The target was a DUF5318 domain-containing protein from Actinomycetota.

Target sequence: MRKGRIDYRMQRRATLGAVAAGRRSREDVCDAHPDLLRAGTHIGTPVAESCPVCDADELRHVHYVFDGRTPKSQGGRAVPRENLTRQQERYGDLDVYTVEVCVLCHWHHLVESFLLLARDPDSATSG

Starting antibody Fv, numbered sequentially along each chain: VH: QVQLVQSGAEVKKPGASVKVSCKAFGYTFTESYIHWVRQAPGQGLEWVGWIDANNGATNYAQKFQGRVTMTRDTSISTAYMELSRLRSDDTAVYYCARGRLFSSRIDIWGQGTMVTVSS VL: DIQMTQSPSSVSASVGDRVTIACRASESIDNELNWYQQRPGKAPQLLIYAAYNLKSGVPSRFSGSGSGTDFTLTINSLQPEDFATYYCQQFSWSRATFGGGTKLEIK

Modelled complex:
């Protein structure tokens, strides 16, 4: 079940607007961490939309998970989308961050974050 | 246009506290971590900690645990570092620096705030 | 915690010389390493990120190399404005760890 969802589309739109207006450079926003680039390449989920900066069909979603035992300051684990349920079953409730990354120009931005809670078999309202 | 602007120099007595501010311009403040790094006169760079500007989570270097508090006010895009129980070896320039979440670099630094602790 | 060992602590060289500064991590950090230049009285400036990528506006006489545990910063054809202290830094979400610095003095 997903709870506490944050949608970063307004922040993303503002950032892209600043780039289009020349107030921020492409270099300033195309600075994806090497681990994020590797994750995007190897386990990222391709998305239908092209990169908003370079227009290439190289945009991917990467999911980072944080469990309750590891502080966020120590970094998250990048996991394939299809493994999120398995991660939850193994490690309990998770904080999940979805990040978009262009593996060509290295644009990246948060897409969403949410809590992924254990699904009770009896709960029809958990979501 | 992207920049961090820090509060002015401070002179303090041993045992006092100091609170340095760091205001962000030209980017979305909540996308960033703000690092605090100090440099004693003639010495190298020493990491103090960081704050996640979005959710307020903090991580402090072990040396500063119990003496440092980092906060932020998202309404004015400002991060703060407070260091308590000051001693003479806390005399240093204190820098804030932007790190972006999932970014490869810490590339925007404040101008530094000189904190002098003297008896 | 990762320890960053930087050598030499200082180096003296002439304009036009080639200078190499070394940085060693206590465990593998792949290419998660930055180089900074700090001129006297100024804040540090990012020079190279992710081991070998020059920040925009940095002269091409600067280059970085290495991966894993051993990294180098090279300055070809040293210029008077390169007189500064250079720091390596491991970057991660968890902690920022700096090397001890290398002071570059122009003869």
């Amino acid at each position: 079940m997903r709870k506490g969802r944050i949608d970063y589309r307004m922040q993303r739109r503002a950032t892209l607007g600043a780039v289009a207006a020349g107030r921020r450079s492409r270099e300033d926003v195309c600075d994806a961490h090497p681990d994020l680039l590797r994750a995007g390449t190897h386990i990222g989920t391709p998305v239908a939309e092209s990169c908003p900066v370079c227009d290439a069909d190289e945009l991917r979603h990467v999911h980072y998970v944080f469990d309750g035992r590891t502080p966020k300051s120590q970094g998250g684990r990048a996991v394939p989308r299809e493994n999120l349920t398995r991660q939850q079953e193994r490690y309990g409730d998770l904080d999940v961050y979805t990040v978009e990354v262009c593996v060509l120009c290295h644009w990246h931005h948060l897409v969403e974050s949410f809590l992924l809670l254990a699904r009770d078999p009896d709960s029809a309202t958990s979501g | 246009q992207v920049q961090l602007v820090q509060s002015g120099a401070e002179v303090k007595k041993p045992g006092a506290s100091v609170k340095v501010s760091c205001k962000a311009f030209g980017y979305t403040f909540t996308e960033s971590y703000i690092h605090w790094v100090r440099q004693a006169p003639g010495q190298g760079l020493e990491w103090v900690g960081w704050i996640d500007a979005n959710n307020g989570a903090t991580n402090y270097a072990q040396k500063f645990q119990g003496r440092v508090t980092m906060t932020r006010d998202t309404s004015i895009s400002t991060a703060y570092m407070e260091l308590s129980r000051l001693r003479s070896d806390d005399t240093a320039v204190y820098y804030c620096a932007r790190g972006r979440l999932f970014s490869s670099r810490i590339d925007i630094w404040g101008q530094g705030t000189m904190v002098t602790v003297s008896s | 915690d990762i320890q960053m060992t930087q050598s030499p602590s200082s180096v003296s060289a002439s304009v036009g010389d080639r200078v190499t500064i070394a940085c060693r991590a206590s465990e593998s950090i792949d290419n998660e390493l930055n180089w900074y230049q700090q001129r006297p009285g100024k804040a540090p400036q990012l020079l190279i990120y992710a081991a070998y990528n020059l920040k925009s506006g940095v002269p091409s006489r600067f280059s970085g190399s290495g991966s894993g545990t051993d990294f180098t910063l090279t300055i070809n054809s040293l210029q008077p404005e390169d007189f500064a202290t250079y720091y390596c830094q491991q970057f991660s979400w968890s902690r920022a760890t700096f090397g001890g610095g290398t002071k570059l003095e122009i003869k």

All structures and binding outcomes here were predicted by computation, not measured.

## Step 1: H:Ser103 to aspartate

The predicted effect of H:p.Ser103Asp was negative. In CDR-H3, H:Ser103 had hydrogen-bonded to the side chain and backbone of Asp31 (H: and L: mark the antibody's heavy and light chains; target residues carry no prefix). The variant could not be placed reliably, but repulsion between neighbouring carboxylates was a plausible cause. Serine stayed.

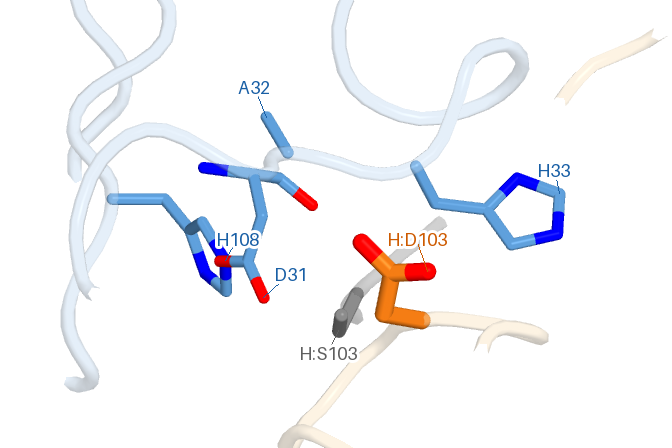
H:p.Ser103Asp overlaid on the earlier pose, with the old side chain gray, the new one orange, and target residues including Asp31 and His33 blue. The close-ups each come from a single predicted structure, whose polar contacts are dashed; the text counts only contacts that most of the models share.

## Step 2: H:Phe102 to tryptophan

H:p.Phe102Trp was expected to be a weaker binder and was set aside. The phenylalanine had nestled against Tyr64, Tyr97, Val99 and Leu110, a hydrophobic patch on the target's strands, while sharing a backbone hydrogen bond with His33. Tryptophan gave no dependable pose, perhaps because its larger ring did not fit the patch.

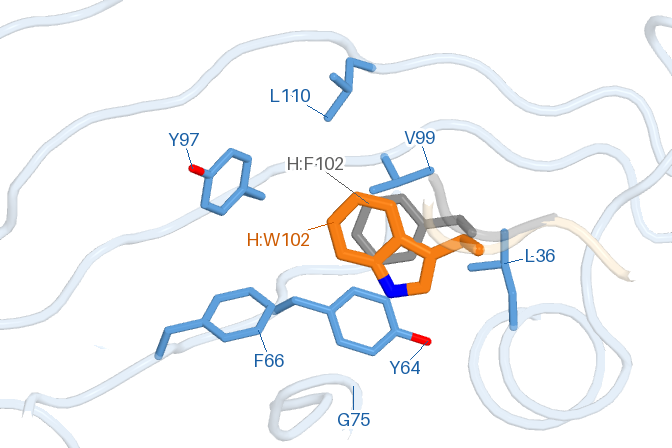
H:p.Phe102Trp among target Tyr64, Tyr97, Val99 and Leu110.

## Step 3: H:Ser104 to isoleucine

With H:p.Ser104Ile, predicted binding weakened. Serine had only grazed Asp31 and His33, and the variant's placement was uncertain, so the contacts explained little. A branched, nonpolar side chain may have suited this polar loop poorly. The starting sequence remained the working design.

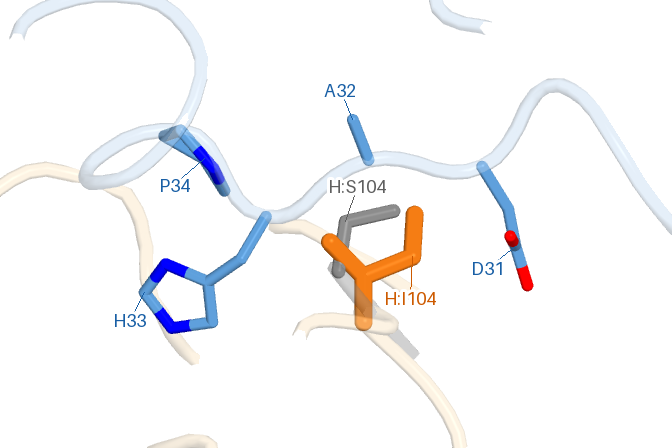
H:p.Ser104Ile beside target Asp31, Ala32, His33 and Pro34.

## Step 4: H:Arg105 to lysine, L:Arg95 to serine

H:p.Arg105Lys + L:p.Arg95Ser had a positive predicted effect, and both entered the working design. H:Arg105 had formed salt bridges with Glu27 and Asp31 and a hydrogen bond to the Glu27 backbone. Lysine kept the positive charge but paired with Asp28 and Asp31.

In CDR-L3, where L:Arg95 had lacked a stable contact, the small serine rested against Ser73 and hydrogen-bonded to its backbone. Elsewhere, L:Asp30 met Arg38 and the L:Phe91 backbone bonded to His33, while H:Ser103 lost its bond to the Asp31 backbone. Neither substitution could be credited alone.

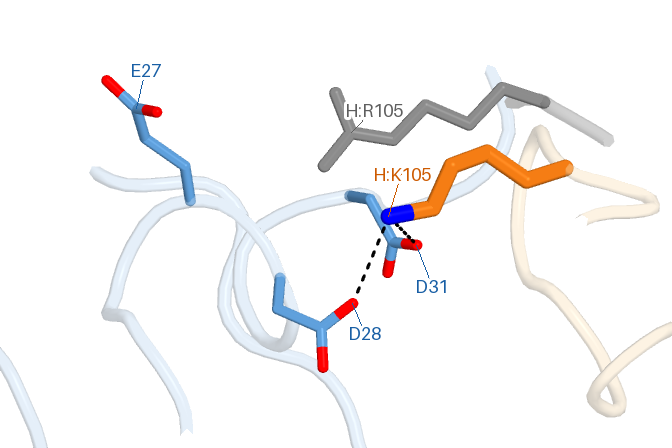
H:p.Arg105Lys with target Glu27, Asp28 and Asp31.

## Step 5: H:Ser104 to proline

H:p.Ser104Pro was expected to bind more weakly and was dropped. In the working design, serine now hydrogen-bonded to the Asp31 backbone, partly through its own main chain. Proline, which has neither a backbone NH nor a hydroxyl, lost that bonding and leaned on His33, a likely source of the penalty. H:Arg98 gained a salt bridge to Asp28, but the light chain lost contacts with Arg38 and His33, and L:Asp30 approached the like-charged Asp35.

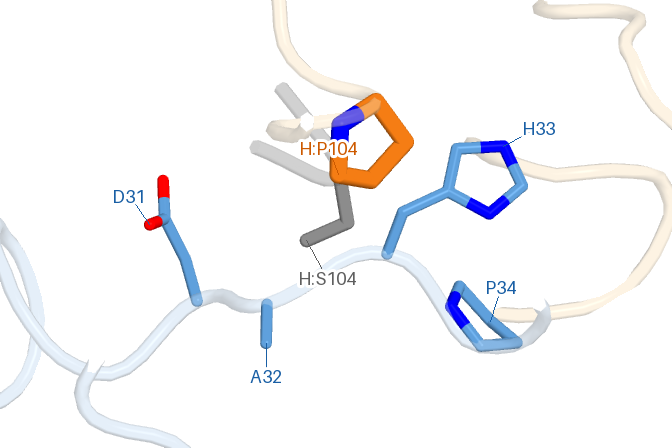
H:p.Ser104Pro next to target Asp31 and His33.

## Step 6: H:Ser104 to asparagine

H:p.Ser104Asn was expected to be a stronger binder and was carried forward. Asparagine preserved the main-chain hydrogen bond with Asp31 and added packing against Asp31 and Ala32, although H:Lys105 stopped packing against Asp31. A somewhat larger polar side chain seemed to fill the space without disturbing the backbone pairing.

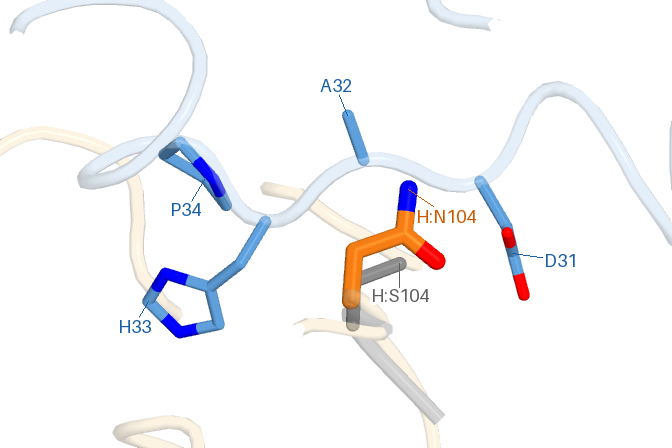
H:p.Ser104Asn alongside target Asp31 and Ala32.

## Step 7: H:Phe102 to isoleucine

The predicted effect of H:p.Phe102Ile was strongly negative, so phenylalanine stayed. No trustworthy complex emerged without its ring against Tyr64, Tyr97, Val99 and Leu110. Together with the tryptophan result, this suggested that hydrophobicity alone was insufficient and that the patch favored a flat ring of phenylalanine's size.

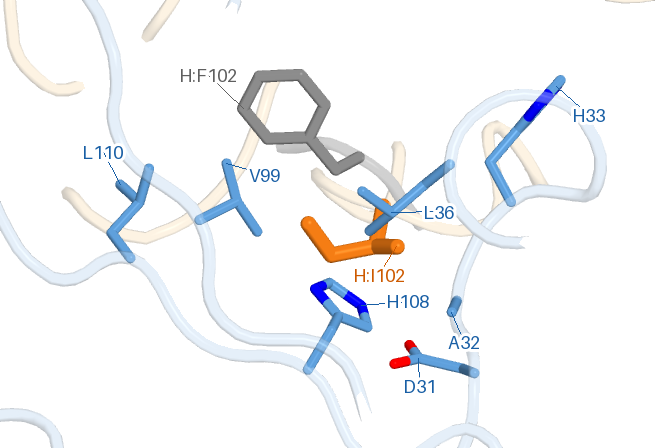
H:p.Phe102Ile overlaid on the earlier pose, near target His33, Val99 and Leu110.

## Step 8: L:Trp93 to threonine

L:p.Trp93Thr was expected to be a much weaker binder and was not kept. Tryptophan had lain against His33, Tyr64 and Phe66, with its backbone hydrogen-bonded to His33. Threonine made no lasting contact, probably being too short and polar to cover these rings. The antibody shifted, and L:Phe91 lost its hydrogen bond to His33 while H:Arg100 gained one to His108.

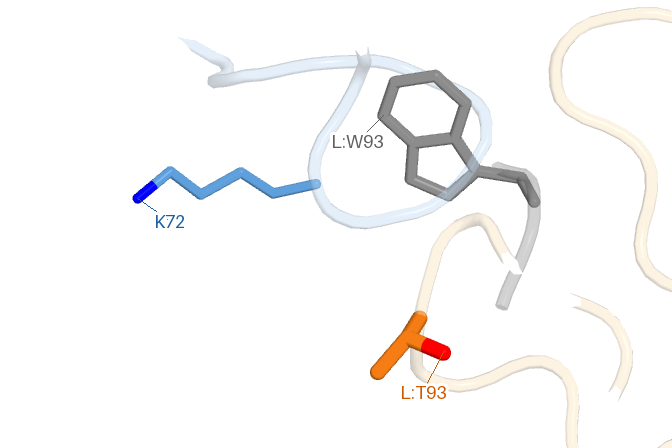
L:p.Trp93Thr near target Lys72, with the previous binder overlaid on the new pose.

## Step 9: L:Lys55 to glycine

For L:p.Lys55Gly, the predicted effect was large and negative. This CDR-L2 lysine had only brushed Glu27, and the variant had no reliable pose, so direct contacts did not account for the drop. Glycine may have loosened the loop, or the charge may have mattered near an acidic surface. Lysine was retained.

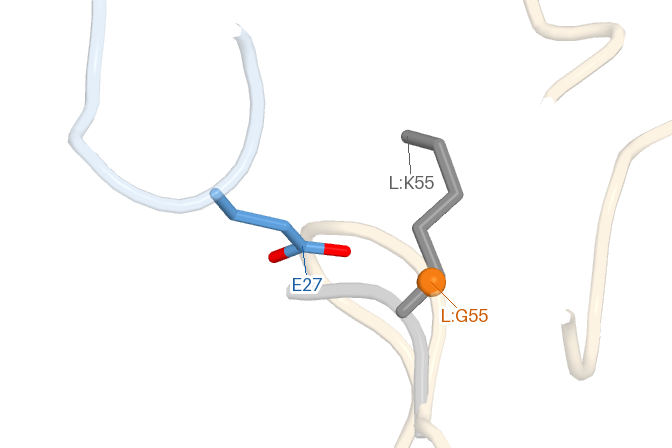
L:p.Lys55Gly overlaid on the earlier pose beside target Glu27.

## Step 10: H:Leu101 to proline

Predicted binding fell sharply with H:p.Leu101Pro, which was discarded. Leucine had made a hydrophobic contact with Leu110, whereas the proline variant could not be positioned with confidence. Proline may have both removed that packing and constrained the backbone next to H:Phe102.

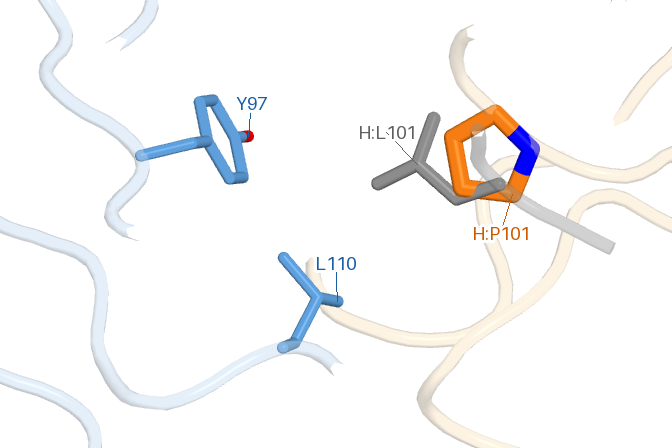
H:p.Leu101Pro with target Tyr97 and Leu110.

## Step 11: H:Gly99 to serine

H:p.Gly99Ser had a positive predicted effect and joined the working design. Neither residue touched the target consistently, but nearby H:Arg98 gained a salt bridge with Asp28, and the H:Leu101 backbone gained a hydrogen bond to His108. The benefit appeared indirect: serine is less flexible than glycine and may have steadied CDR-H3.

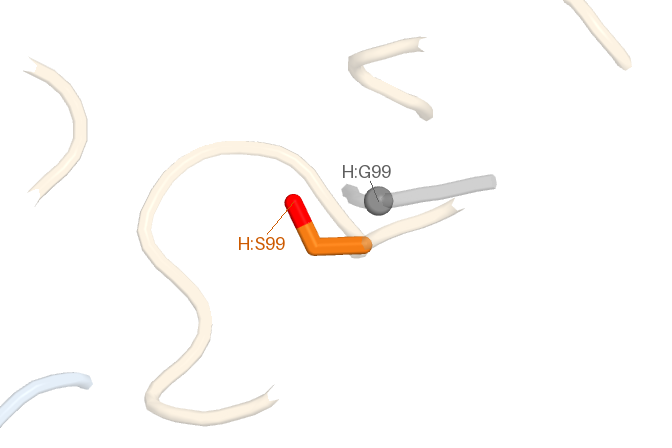
H:p.Gly99Ser, with no target residue close enough to draw.

## Step 12: L:Ala50 to tyrosine

L:p.Ala50Tyr was expected to be a weaker binder, and alanine stayed. Tyrosine packed against Pro34, which alanine had scarcely reached, and CDR-H2 picked up contacts with Tyr97 and Phe66. However, the salt bridges from H:Glu31 to Arg24 and from H:Arg98 to Asp28 disappeared. Their loss may have outweighed both the extra packing and the relief of a like-charge approach between H:Arg98 and Arg24.

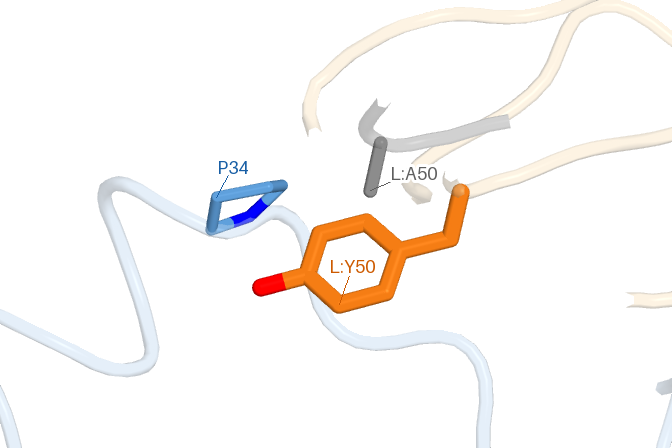
L:p.Ala50Tyr beside target Pro34.

## Step 13: H:Ser103 to asparagine

The predicted effect of H:p.Ser103Asn was strongly negative, leaving the working design unchanged. Serine had hydrogen-bonded to Asp31, and asparagine yielded no convincing pose. Because a neutral replacement also fared poorly, the repulsion proposed for aspartate could not be the whole story. The site probably had room only for something small.

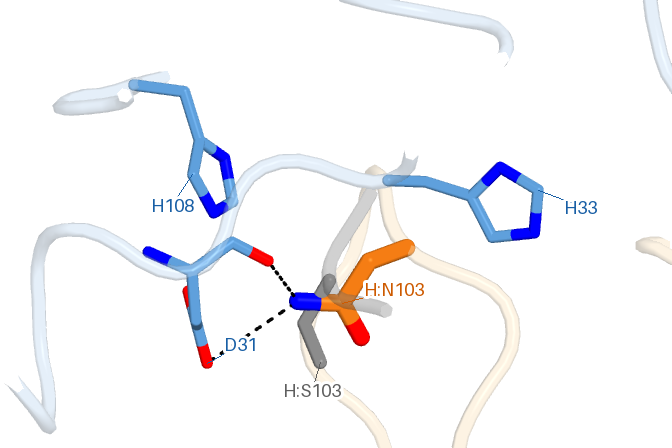
H:p.Ser103Asn near target Asp31, His33 and His108.

## Step 14: L:Trp93 to leucine

L:p.Trp93Leu was expected to be a stronger binder and was adopted. By now, tryptophan lay against His33, Asp35, Tyr64 and Gly75, and hydrogen-bonded to the Gly75 backbone. Leucine gave up that bond but kept the same packing partners. Set beside threonine, it suggested that the site needed nonpolar bulk, though not necessarily a ring.

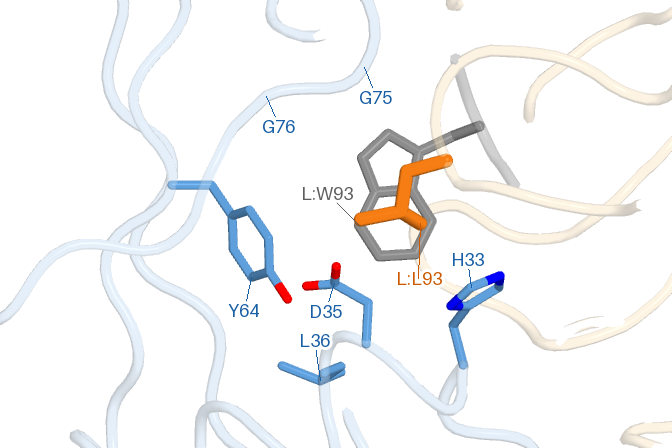
L:p.Trp93Leu among target His33, Asp35, Tyr64 and Gly75.

## Step 15: H:Asn104 to lysine, L:Leu93 to histidine

H:p.Asn104Lys + L:p.Leu93His had a large negative predicted effect, and neither was kept. Lysine preserved asparagine's backbone bond and packing with Asp31 and also reached His33. The more polar histidine lost leucine's packing and merely skimmed Gln74. Contacts from H:Asn54 to Tyr8, H:Arg100 to Asp28 and H:Leu101 to Leu110 were lost too. This pattern pointed toward L:His93, but neither substitution was tested alone.

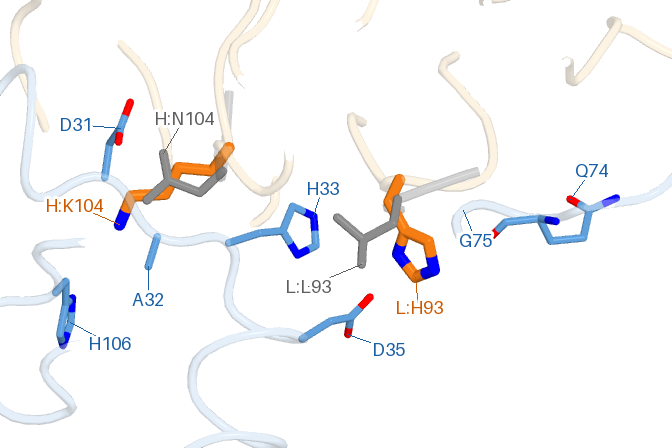
H:p.Asn104Lys + L:p.Leu93His with target Asp31, His33, Asp35 and Gln74.

## Step 16: H:Asn54 to methionine, H:Asn104 to tyrosine

H:p.Asn54Met + H:p.Asn104Tyr was expected to be a much weaker binder and was rejected. In CDR-H2, H:Asn54 had hydrogen-bonded to Tyr8 and Tyr97, whereas methionine offered only packing against Ile6 and Tyr8. H:Tyr104 retained the backbone bond and packing with Asp31. Elsewhere, L:Ser94 gained a bond to the Gly75 backbone, H:Arg100 lost its bond to the Asp28 backbone, and L:Phe91 stopped packing against His33. Losing the CDR-H2 hydrogen bonds was a plausible cause, though inseparable from the added bulk of H:Tyr104.

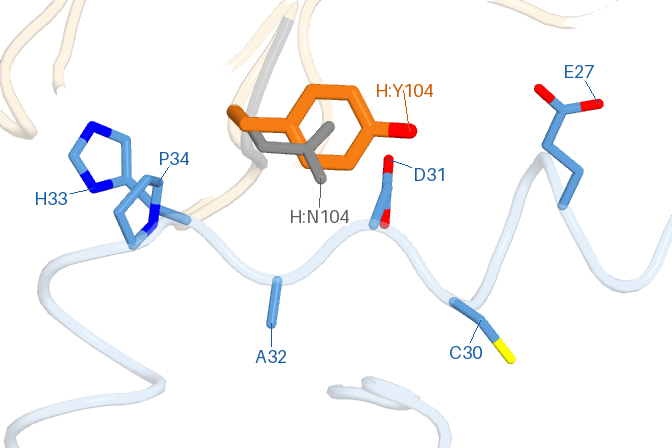
H:p.Asn104Tyr near target Glu27, Asp31 and His33.

## What the predictions favored

The best design came from step 14 and was expected to be a far stronger binder than the start. It carried H:p.Gly99Ser + H:p.Ser104Asn + H:p.Arg105Lys + L:p.Trp93Leu + L:p.Arg95Ser, and its interface was modelled with confidence.

Final sequence: VH: QVQLVQSGAEVKKPGASVKVSCKAFGYTFTESYIHWVRQAPGQGLEWVGWIDANNGATNYAQKFQGRVTMTRDTSISTAYMELSRLRSDDTAVYYCARSRLFSNKIDIWGQGTMVTVSS VL: DIQMTQSPSSVSASVGDRVTIACRASESIDNELNWYQQRPGKAPQLLIYAAYNLKSGVPSRFSGSGSGTDFTLTINSLQPEDFATYYCQQFSLSSATFGGGTKLEIK

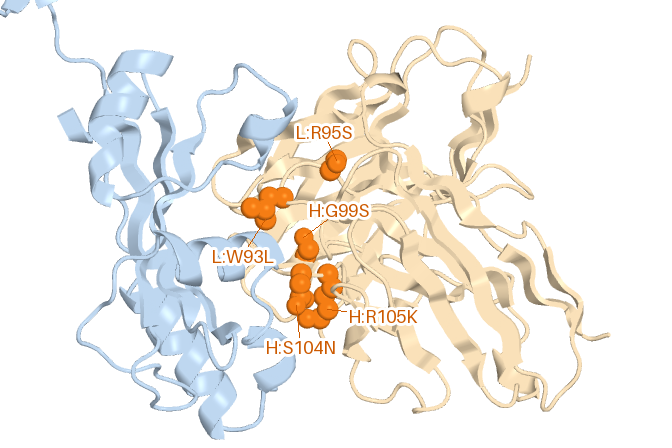
The final complex, with the target pale blue, the binder pale orange, and side chains that differ from the start as orange spheres.

The predictions favored a CDR-H3 that matched both hydrophobic and acidic parts of the target. H:Leu101 and H:Phe102 covered the strand patch around Leu110, with phenylalanine preferred over a larger ring or a branched chain. Positive side chains at H:Arg98, H:Arg100 and H:Lys105 paired with Asp28 or Asp31. Asp31 also favored a small hydroxyl at H:Ser103 and a modest polar residue, H:Asn104, with its backbone free to hydrogen-bond. Serine was preferred to glycine at H:99 despite making no steady contact.

Around that core, the favored design placed nonpolar L:Leu93 against His33 and Tyr64, polar CDR-H2 residues against Tyr8 and Tyr97, and acidic side chains opposite Arg24 (H:Glu31) and Arg38 (L:Asp30 and L:Glu32). The predictions argued against proline at H:101 or H:104, isoleucine at H:104, larger residues at H:103, threonine at L:93, tyrosine at L:50 and glycine at L:55.